# Nanobody mutations at a tryptophan-rich site on an Agenet domain-containing protein

A tryptophan on a target strand, lying against the nanobody's CDR3 loop, is the landmark of this site. Around it are further aromatic residues and loops rich in aspartate. The target is an Agenet domain-containing protein from Solanoideae, and the binder is a 124-residue nanobody (VHH). Every structure and every effect on binding described here is a computed prediction, not a measurement.

Target sequence: MNFPSRGLVESQHKLSFEVGDNIEVLCQDSGMKGCWFRCKVLQVSEKCLKVQYDDILDCDGPEKLEEWISSNRVASPDKLGIRCIGRLTVRPQLLEDSSDYSIEVGAAVDAWWSDGWWEGVVAEYDVFGSGHLHVYFPGENRISEIQRKNVRISRDWMDDKWVEVKGKKGIRSFINSSLTNVSSSASKSQGTAKI

Starting nanobody: EVQLVESGGGLVQPGGSLTLSCAASGFTVEDYITAWYRQAPGKKRELVAGIIGFDYTRYMDSVKGRFTISRDNAKNSVYLQMNSLRAEDTAVYYCATRLDNSPDTSYSERDLLWGQGTLVTVSS

The predicted pose of the binder on its target:
């Protein structure tokens, strides 16, 4: 068995977590790609963490889902190319900054939807002032309507600090092109938003 | 006014099949986690299957491979296809959705919207 790829190990910063820490874990499974789940660290081992998901129930065990996860797995590259290369799938809980930031079309945000923080980009404002944004989720190539109060500014955790995620210029053009390509290649398998 | 209405329960022989339906009104079912629970007499309610995000599904071990949860967004409904039914599957089945979709504190502080249930009896 080959122990870790030299490139992966050498390019990663080791995260240091302790029992009781509140963290976020990025899901990369189909249907949940790009969703950060809130977790609590239950146990720490050499390169793994046992976590309890705050928002997901376990069908067979304790009330909340618990599992062992890698503490040093590198996240897959994002489709938009706006995320840090080499970022891990585990990070500290992102504390919500309560400042009243202006959010523009193209801004990188996390949207609270379906019980998780989904990485997205603002595709459109609701011009009627309903308090909703249309957020494009590149992990699943979908758009959802999200209340403004359920949106936070997205960040990456790199080198033991939060770093800015720049937005995506031309997000509407990107979305239209991406939906067209998906329609021509796999018309039934994607939950694409209807425009 | 929001509600969930289950249907499709009934009496079935061991090894049989049933399809349960959960019709949602007053909200868009795709936007929330929806799950099937069941409660047998004298037992606590247990989570059977859930559908999350963009059709990510999870099941309790004892039903895995026999039950399939699905969602039809055009009908605003969630289904539970139950195959190879066993006597221990006898229970009242409920669908539930978490409508308090807020990044507030722990799960135990959430309100669940419950249907009224549909009885499944697996008996010879």
């Amino acid at each position: 068995m080959n122990f870790p790829s030299r490139g992966l190990v050498e390019s990663q910063h080791k995260l240091s977590f302790e029992v009781g820490d509140n963290i976020e874990v990025l899901c990369q499974d189909s249907g949940m790609k790009g969703c950060w789940f809130r977790c609590k660290v239950l146990q720490v081992s050499e390169k793994c963490l046992k976590v309890q998901y705050d928002d997901i129930l376990d069908c067979d065990g304790p009330e909340k889902l618990e599992e062992w996860i890698s503490s040093n797995r590198v996240a897959s590259p994002d489709k938009l190319g706006i995320r840090c290369i080499g970022r891990l799938t585990v990070r500290p809980q992102l504390l919500e900054d309560s400042s009243d930031y202006s959010i523009e079309v193209g801004a990188a945000v996390d949207a609270w939807w379906s019980d998780g923080w989904w990485e997205g980009v603002v595709a459109e404002y609701d011009v009627f002032g309903s308090g909703h944004l249309h957020v494009y989720f590149p992990g699943e190539n979908r758009i959802s309507e999200i209340q403004r109060k359920n949106v936070r500014i997205s960040r990456d955790w790199m080198d033991d600090k939060w770093v800015e995620v720049k937005g995506k210029k031309g997000i509407r053009s990107f979305i239209n092109s991406s939906l067209t390509n998906v329609s021509s290649s796999a018309s039934k398998s994607q939950g694409t938003a209807k425009i | 006014e929001v509600q969930l209405v289950e249907s499709g329960g009934g009496l079935v022989q061991p090894g049989g099949s049933l399809t349960l339906s959960c019709a949602a009104s007053g909200f868009t079912v795709e936007d929330y986690i929806t799950a099937w629970y069941r409660q047998a007499p004298g037992k606590k309610r247990e989570l059977v299957a859930g559908i999350i995000g963009f059709d990510y599904t999870r099941y309790m071990d004892s039903v895995k491979g026999r039950f399939t949860i699905s969602r039809d967004n055009a009908k605003n409904s969630v289904y539970l296809q139950m195959n190879s039914l066993r006597a221990e599957d006898t229970a009242v089945y409920y669908c539930a959705t978490r409508l308090d979709n807020s990044p507030d504190t722990s799960y135990s502080e959430r309100d669940l919207l419950w249907g009224q249930g549909t009885l499944v009896t697996v008996s010879s």

Numbering runs sequentially along each chain and follows no antibody scheme. At the start, the binder's CDR3 meets that tryptophan, Trp112, while CDR1 and CDR2 gather around target Trp113 to Asp115 and Gly31 to Met32. Each trial mutates the parent sequence, meaning the best design so far, and is compared with it.

## 1. S102Y

Binder Ser102, in CDR3, only grazes target Trp112 and Asn150. Were the binder to take on S102Y, the predicted result would be weaker binding, so serine stays. The variant cannot be placed reliably on the target. An aromatic ring may be too bulky here, but there are no contacts to confirm this.

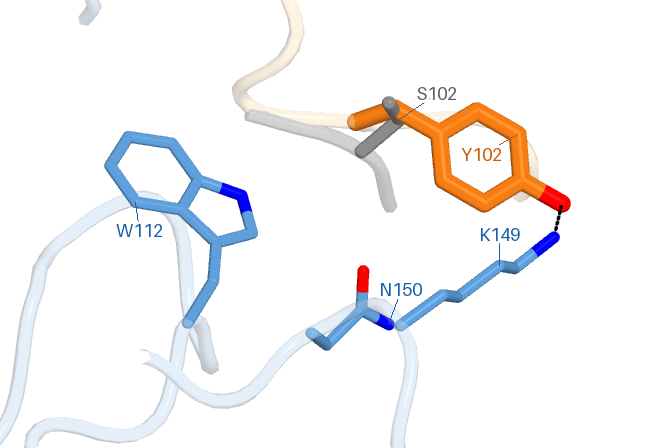
S102Y beside target Trp112, Lys149 and Asn150, with the old side chain in gray, the new one in orange and target residues in blue. Dashes in these pictures mark polar contacts in a single prediction; some don't hold up in repeat predictions, and the text doesn't count them.

## 2. F54N/R98K

Binder Phe54, in CDR2, nestles among target Gly31, Trp113, Trp118, Phe137, Glu140 and Arg142, and its backbone hydrogen-bonds to that of Gly31. Binder Arg98, in CDR3, forms a salt bridge with target Asp115. Following F54N/R98K, this binder is expected to bind far less tightly, and neither mutation is kept.

No dependable complex emerges. Asparagine would probably fill the aromatic pocket poorly, and lysine keeps arginine's charge without its hydrogen-bonding geometry, but the two effects cannot be separated.

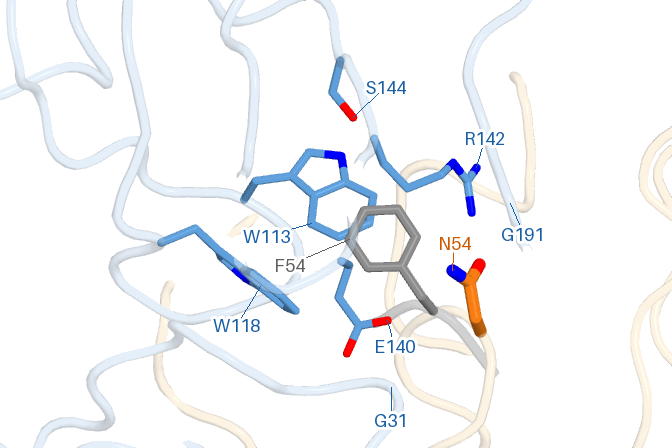
F54N, laid onto the parent's pose, among target Gly31, Trp113, Trp118, Glu140 and Arg142.

## 3. G53S

Binder Gly53, in CDR2, hydrogen-bonds through its backbone to target Ser114. In silico, the G53S variant's affinity declines sharply relative to the parent sequence, which is retained. Its position on the target is uncertain. Since even serine is costly, the loop may need glycine's close approach or its unusual backbone angles.

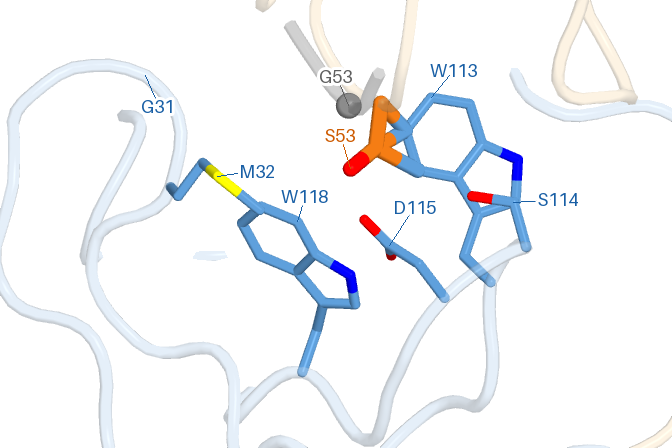
G53S near target Gly31, Met32, Trp113 and Ser114.

## 4. G53M/N101L

Binder Gly53, with its backbone bond to target Ser114, changes together with CDR3 Asn101, which hydrogen-bonds to target Trp112 and, through its backbone, to Asn150. Predicted binding after G53M/N101L: greatly reduced. The pair is dropped, and it yields no trustworthy pose. Losing glycine could be enough, as in trial 3, so leucine's share is unknown.

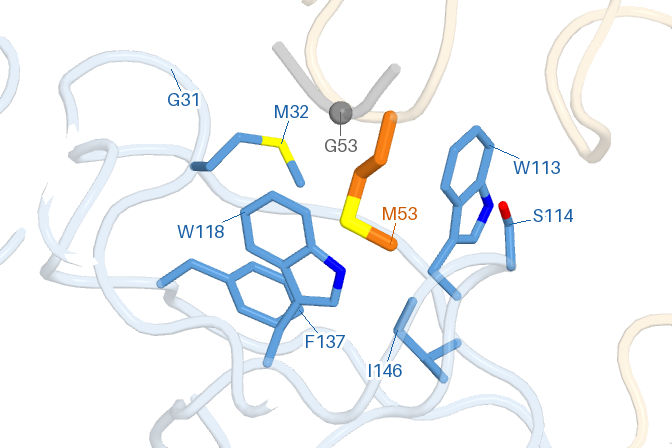
G53M near target Met32, Trp113, Ser114, Trp118 and Phe137.

## 5. D104F

Binder Asp104, in CDR3, has no lasting contact with the target. Were the binder to take on D104F, modelled binding would be about the same, so the parent sequence stands.

The new ring brushes target Glu96 and Lys149, and the binder shifts. Its Asp31 gains a backbone-to-backbone hydrogen bond with target Ser114, while its Glu30, Met60 and Asp61 lose, respectively, a salt bridge to target Arg142, packing against Cys59 and a hydrogen bond to Asp60. These changes may roughly cancel.

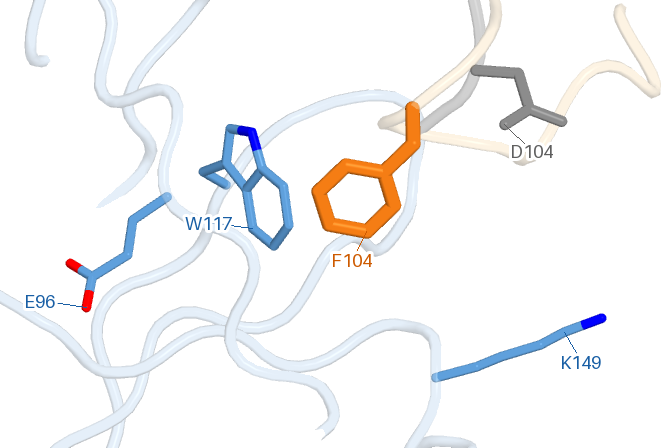
D104F with target Glu96, Trp117 and Lys149.

## 6. R58W/S102I

Binder Arg58, in CDR2, hydrogen-bonds to the backbone of target Leu57 and rests against Leu65, while binder Ser102 lightly touches target Trp112 and Asn150. Following R58W/S102I, this binder is predicted to bind much less tightly, and both mutations are discarded. Each swaps a polar side chain for a hydrophobic one, but with no reliable structure and neither tried alone, the cause remains open.

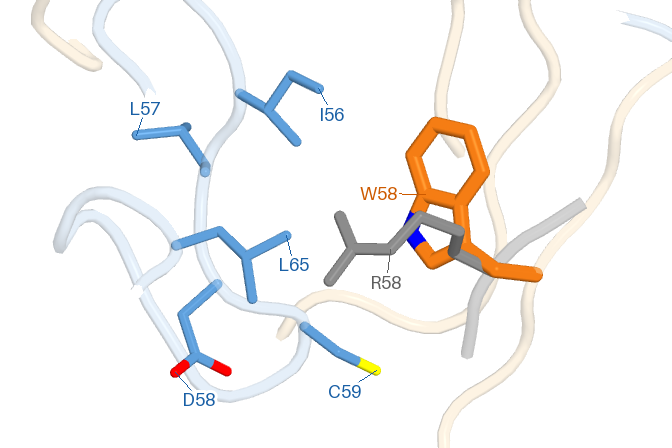
R58W beside target Leu57, Cys59 and Leu65.

## 7. P103W

Binder Pro103, in CDR3, lies against target Trp112 and Trp117, with a backbone hydrogen bond to target Arg38. The P103W variant's computed affinity falls far below that of the parent sequence, and proline stays. No clear binding arrangement is found. Proline sits well on aromatic faces and stiffens a loop, and the much larger tryptophan plausibly disturbs both roles.

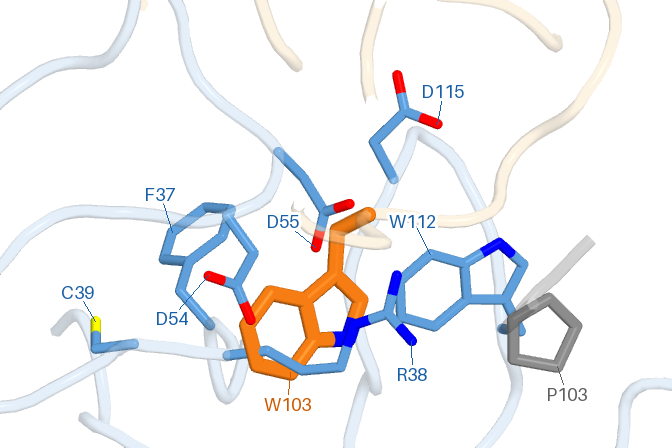
P103W, laid onto the parent's pose, near target Arg38, Asp55, Trp112 and Asp115.

## 8. T105W

Binder Thr105, in CDR3, makes only glancing contact with target Arg38. Expected binding after T105W: much reduced, so threonine remains. The modelled complex is too uncertain to show why. A lightly contacting position may still lack room for an indole ring, or may help to shape the loop.

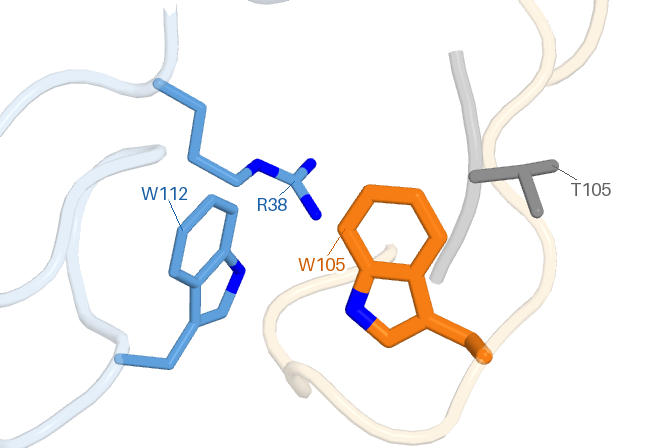
T105W, laid onto the parent's pose, with target Arg38 and Trp112.

## 9. I52R

Binder Ile52, in CDR2, rests against target Met32. Were the binder to take on I52R, the predicted result would be an improvement in binding, and this variant becomes the parent sequence.

Arg52 keeps the Met32 contact, while binder Glu30 loses its salt bridge to target Arg142, so the contacts do not explain the gain. One possibility is that a positive charge suits the nearby target Asp55 and Asp115.

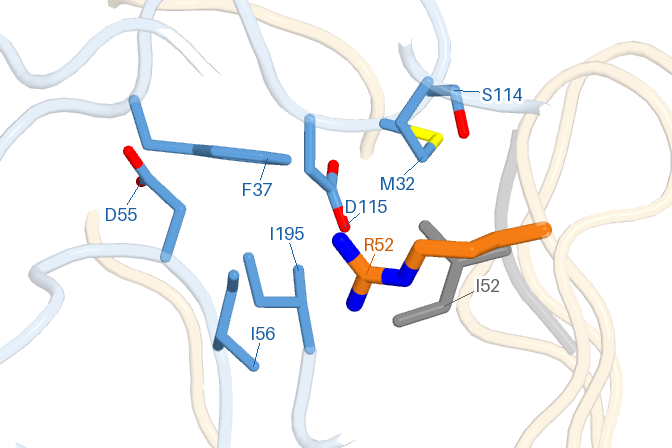
I52R among target Met32, Phe37, Asp55 and Asp115.

## 10. Y56R

In the new parent sequence, CDR2 Tyr56 hydrogen-bonds to target Asp29 and lies across Asp29, Gly31 and Met32. Following Y56R, this binder is expected to bind less tightly, and tyrosine is kept.

Arg56 still meets target Gly31 and Met32 and bonds to the backbones of Ser30 and Ile195, but leaves Asp29. Salt bridges appear from binder Arg52 to target Asp115 and from binder Asp55 to target Arg142. However, binder Asp31 loses its bond to target Trp113, and binder Phe54 its packing against Gly31. The fit around tyrosine seems worth more than the added charge pairs.

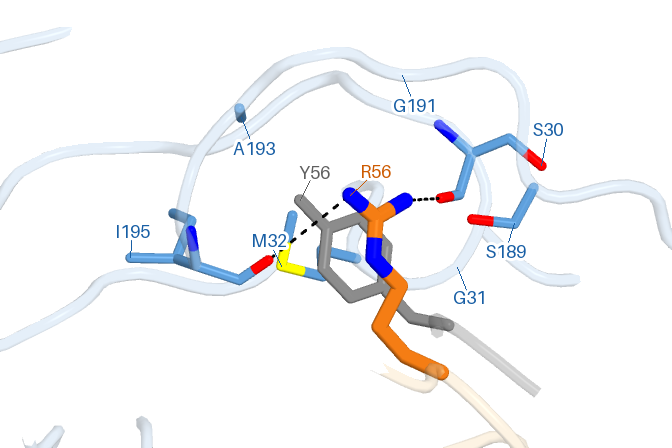
Y56R near target Ser30, Gly31, Met32 and Ile195.

## 11. N101S

Binder Asn101, in CDR3, now only skims target Trp112, Asp115 and Asn150. In silico, the N101S variant's affinity improves over the parent sequence, and the mutation is carried forward with I52R. Ser101 hydrogen-bonds to both Trp112 and Asp115. Its shorter side chain probably places a hydroxyl where the amide fits poorly.

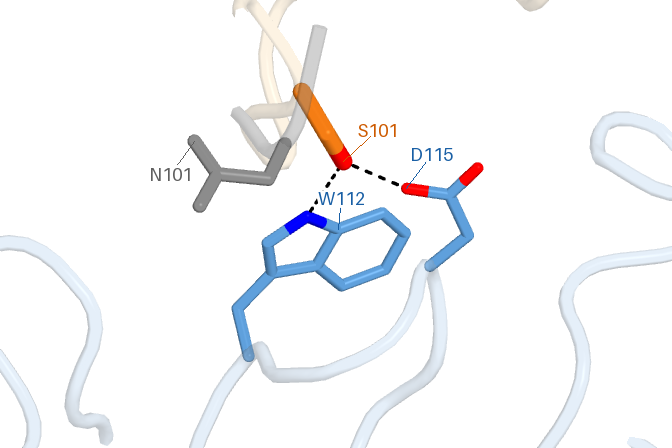
N101S with target Trp112 and Asp115.

## 12. G53E/T105V

Binder Gly53 and Thr105 make backbone hydrogen bonds to target Ser114 and Arg38, respectively. Modelled binding after G53E/T105V: sharply reduced, and neither mutation is adopted.

Glu53 hydrogen-bonds to target Trp113 and Ser114, while Val105 has no stable contact. Binder Asp31 loses its bond to Trp113, binder Arg52 loses one it has acquired to the backbone of target Asp55, and binder Ile33 moves from Asp115 to Ser114. Glutamate may be displacing its neighbours, in keeping with the other Gly53 replacements, though valine could contribute.

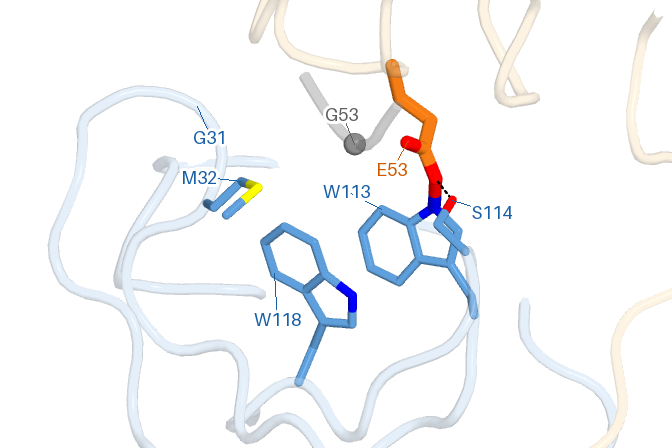
G53E near target Gly31, Met32, Trp113, Ser114 and Trp118.

## 13. S106R

Binder Ser106, in CDR3, makes no consistent contact with the target. Were the binder to take on S106R, the expected result would be essentially no change in binding, so the parent sequence is unaltered. Arg106 reaches target Asp54, lying against it and forming a salt bridge. The cost of ordering and desolvating a long charged side chain may offset that attraction.

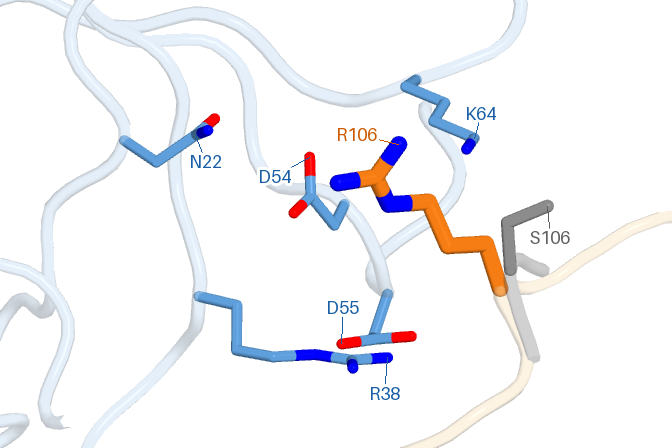
S106R near target Arg38, Asp54, Asp55 and Lys64.

## 14. R52I

Binder Arg52 leans on target Met32 and hydrogen-bonds to the backbone of target Asp55; R52I restores the starting CDR2 residue. The variant's computed affinity declines relative to the parent sequence, so arginine stays.

Ile52 keeps the Met32 contact but its side chain cannot make the hydrogen bond, and renewed packing of binder Arg58 against target Leu65 does not appear to compensate. Together with trial 9, this suggests that the position suits a long aliphatic stem with a positive tip.

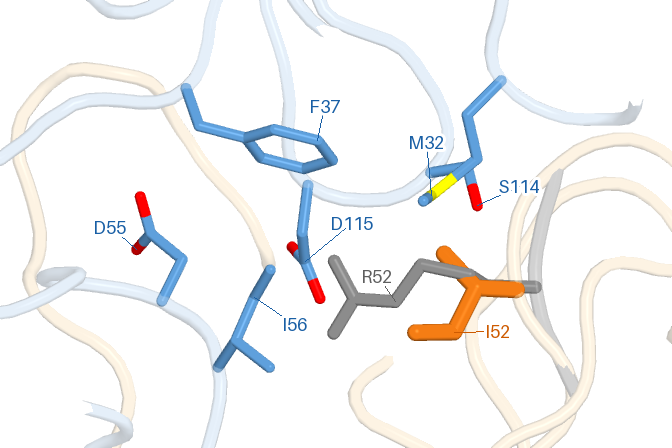
R52I among target Met32, Phe37, Asp55 and Asp115.

## 15. S101Y

Binder Ser101 links CDR3 to target Trp112 and Asp115 by hydrogen bonds. Predicted binding after S101Y: greatly reduced, and serine is retained.

Tyr101 bonds instead to target Arg38 and Asp55 and presses against Asp55, Trp112 and Asp115. The binder shifts, losing the hydrogen bonds from its Arg52 to target Asp55 and from its Asp61 to target Asp60, along with the packing of its Met60 against target Cys59. The large ring seems to make local contacts at the expense of the wider interface.

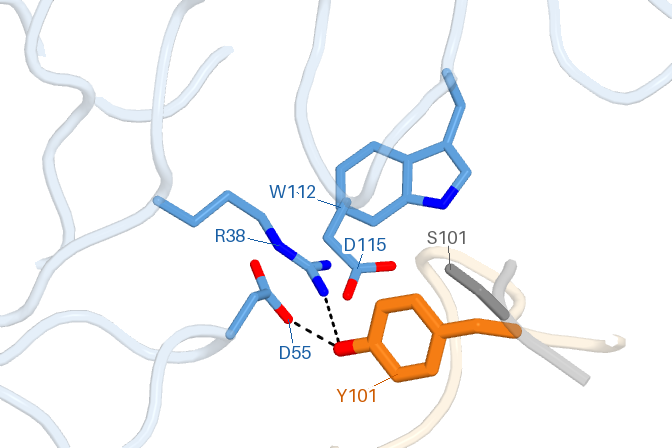
S101Y with target Arg38, Asp55, Trp112 and Asp115.

## 16. T105D

Binder Thr105, in CDR3, holds target Arg38 through a backbone hydrogen bond. Following T105D, this binder is predicted to bind about as tightly as the parent sequence, which keeps threonine. Asp105 makes the same bond and adds no salt bridge. A backbone contact would explain why another small polar residue serves here, although tryptophan does not.

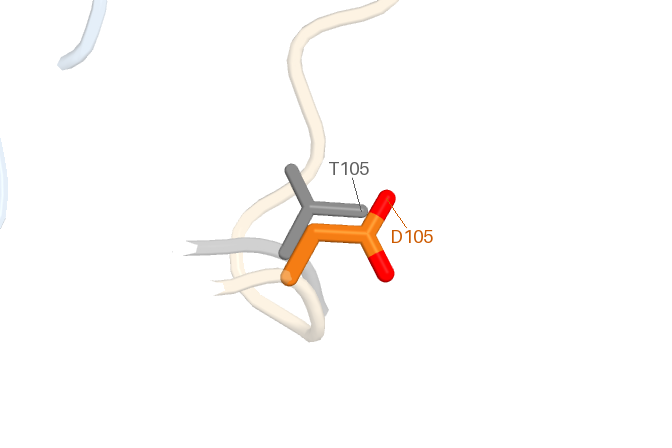
T105D, with no target residue close enough to be drawn.

## 17. P103I

Binder Pro103 still sits against target Trp112 and Trp117, its backbone bonded to Arg38. In silico, the P103I variant's affinity drops far below that of the parent sequence, and the mutation is set aside.

Ile103 keeps all these contacts. Binder Tyr56 loses its hydrogen bond to target Asp29, binder Ser101 bonds to Trp112 through its backbone instead, and binder Arg52 gains a bond to the backbone of target Ser114. These changes hardly account for so large a drop. With P103W, they hint that proline's compact, rigid ring is what matters.

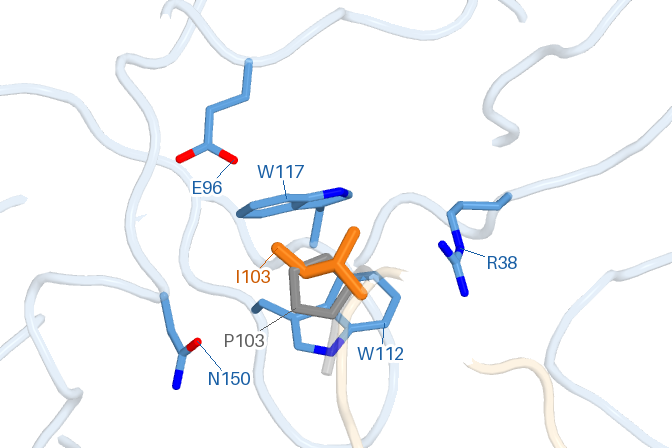
P103I near target Arg38, Trp112 and Trp117.

## 18. I33T/S106R

Binder Ile33, in CDR1, sets a hydrophobic side chain against target Asp115, and CDR3 Ser106 has no regular partner. Computed binding after I33T/S106R: improved, and both mutations are carried forward.

Thr33 hydrogen-bonds to target Asp115. Arg106 forms a salt bridge with target Asp54 and also lies against the like-charged Arg38. Binder Asp31 gains a backbone-to-backbone bond with target Ser114, and binder Arg58 settles against target Leu65. Since S106R alone makes little difference to the same parent sequence, the gain probably depends on I33T, alone or together with Arg106. Threonine keeps isoleucine's branched shape while offering the carboxylate a hydroxyl.

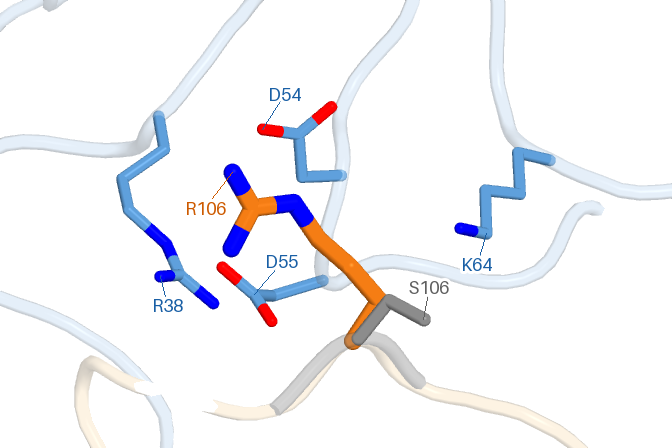
S106R with target Arg38, Asp54, Asp55 and Lys64.

## The resulting design

The best design overall carries I33T/I52R/N101S/S106R and is predicted to bind far better than the starting nanobody, with a confidently modelled interface.

Final sequence: EVQLVESGGGLVQPGGSLTLSCAASGFTVEDYTTAWYRQAPGKKRELVAGIRGFDYTRYMDSVKGRFTISRDNAKNSVYLQMNSLRAEDTAVYYCATRLDSSPDTRYSERDLLWGQGTLVTVSS

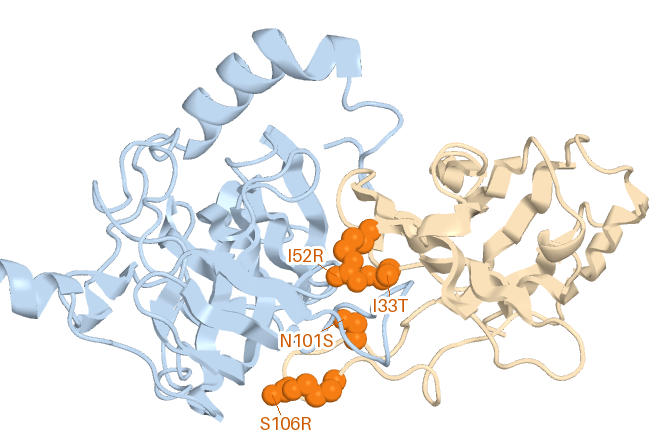
The whole final complex, with the target in pale blue, the binder in pale orange and side chains that differ from the start as orange spheres.

## What this target wants from a binder

The predictions favor a close-fitting CDR2. Binder Gly53 approaches target Ser114, Phe54 fills the pocket lined by target Trp113, Trp118 and Phe137, and Tyr56 covers the target loop from Asp29 to Met32. In CDR3 they favor proline at 103, against target Trp112 and Trp117. Binder Leu47, Met60 and Tyr107 add packing around target Leu57 and Cys59, though these positions are untested.

Around target Asp55 and Asp115, the predictions favor hydrogen-bond donors of suitable length: arginine at binder position 52, serine at 101 and probably threonine at 33. Binder Arg98 bridges both aspartates in the final model, although it and Phe54 are only ever changed together. There is more latitude at binder positions 104 to 106, where Phe104, Asp105 and Arg106 are each about neutral alone.

The models argue against replacing binder Gly53 or Pro103, putting large aromatic residues at 101, 102 or 105, and exchanging Tyr56 for arginine. New contacts alone do not ensure tighter predicted binding, particularly when they come at the cost of existing ones.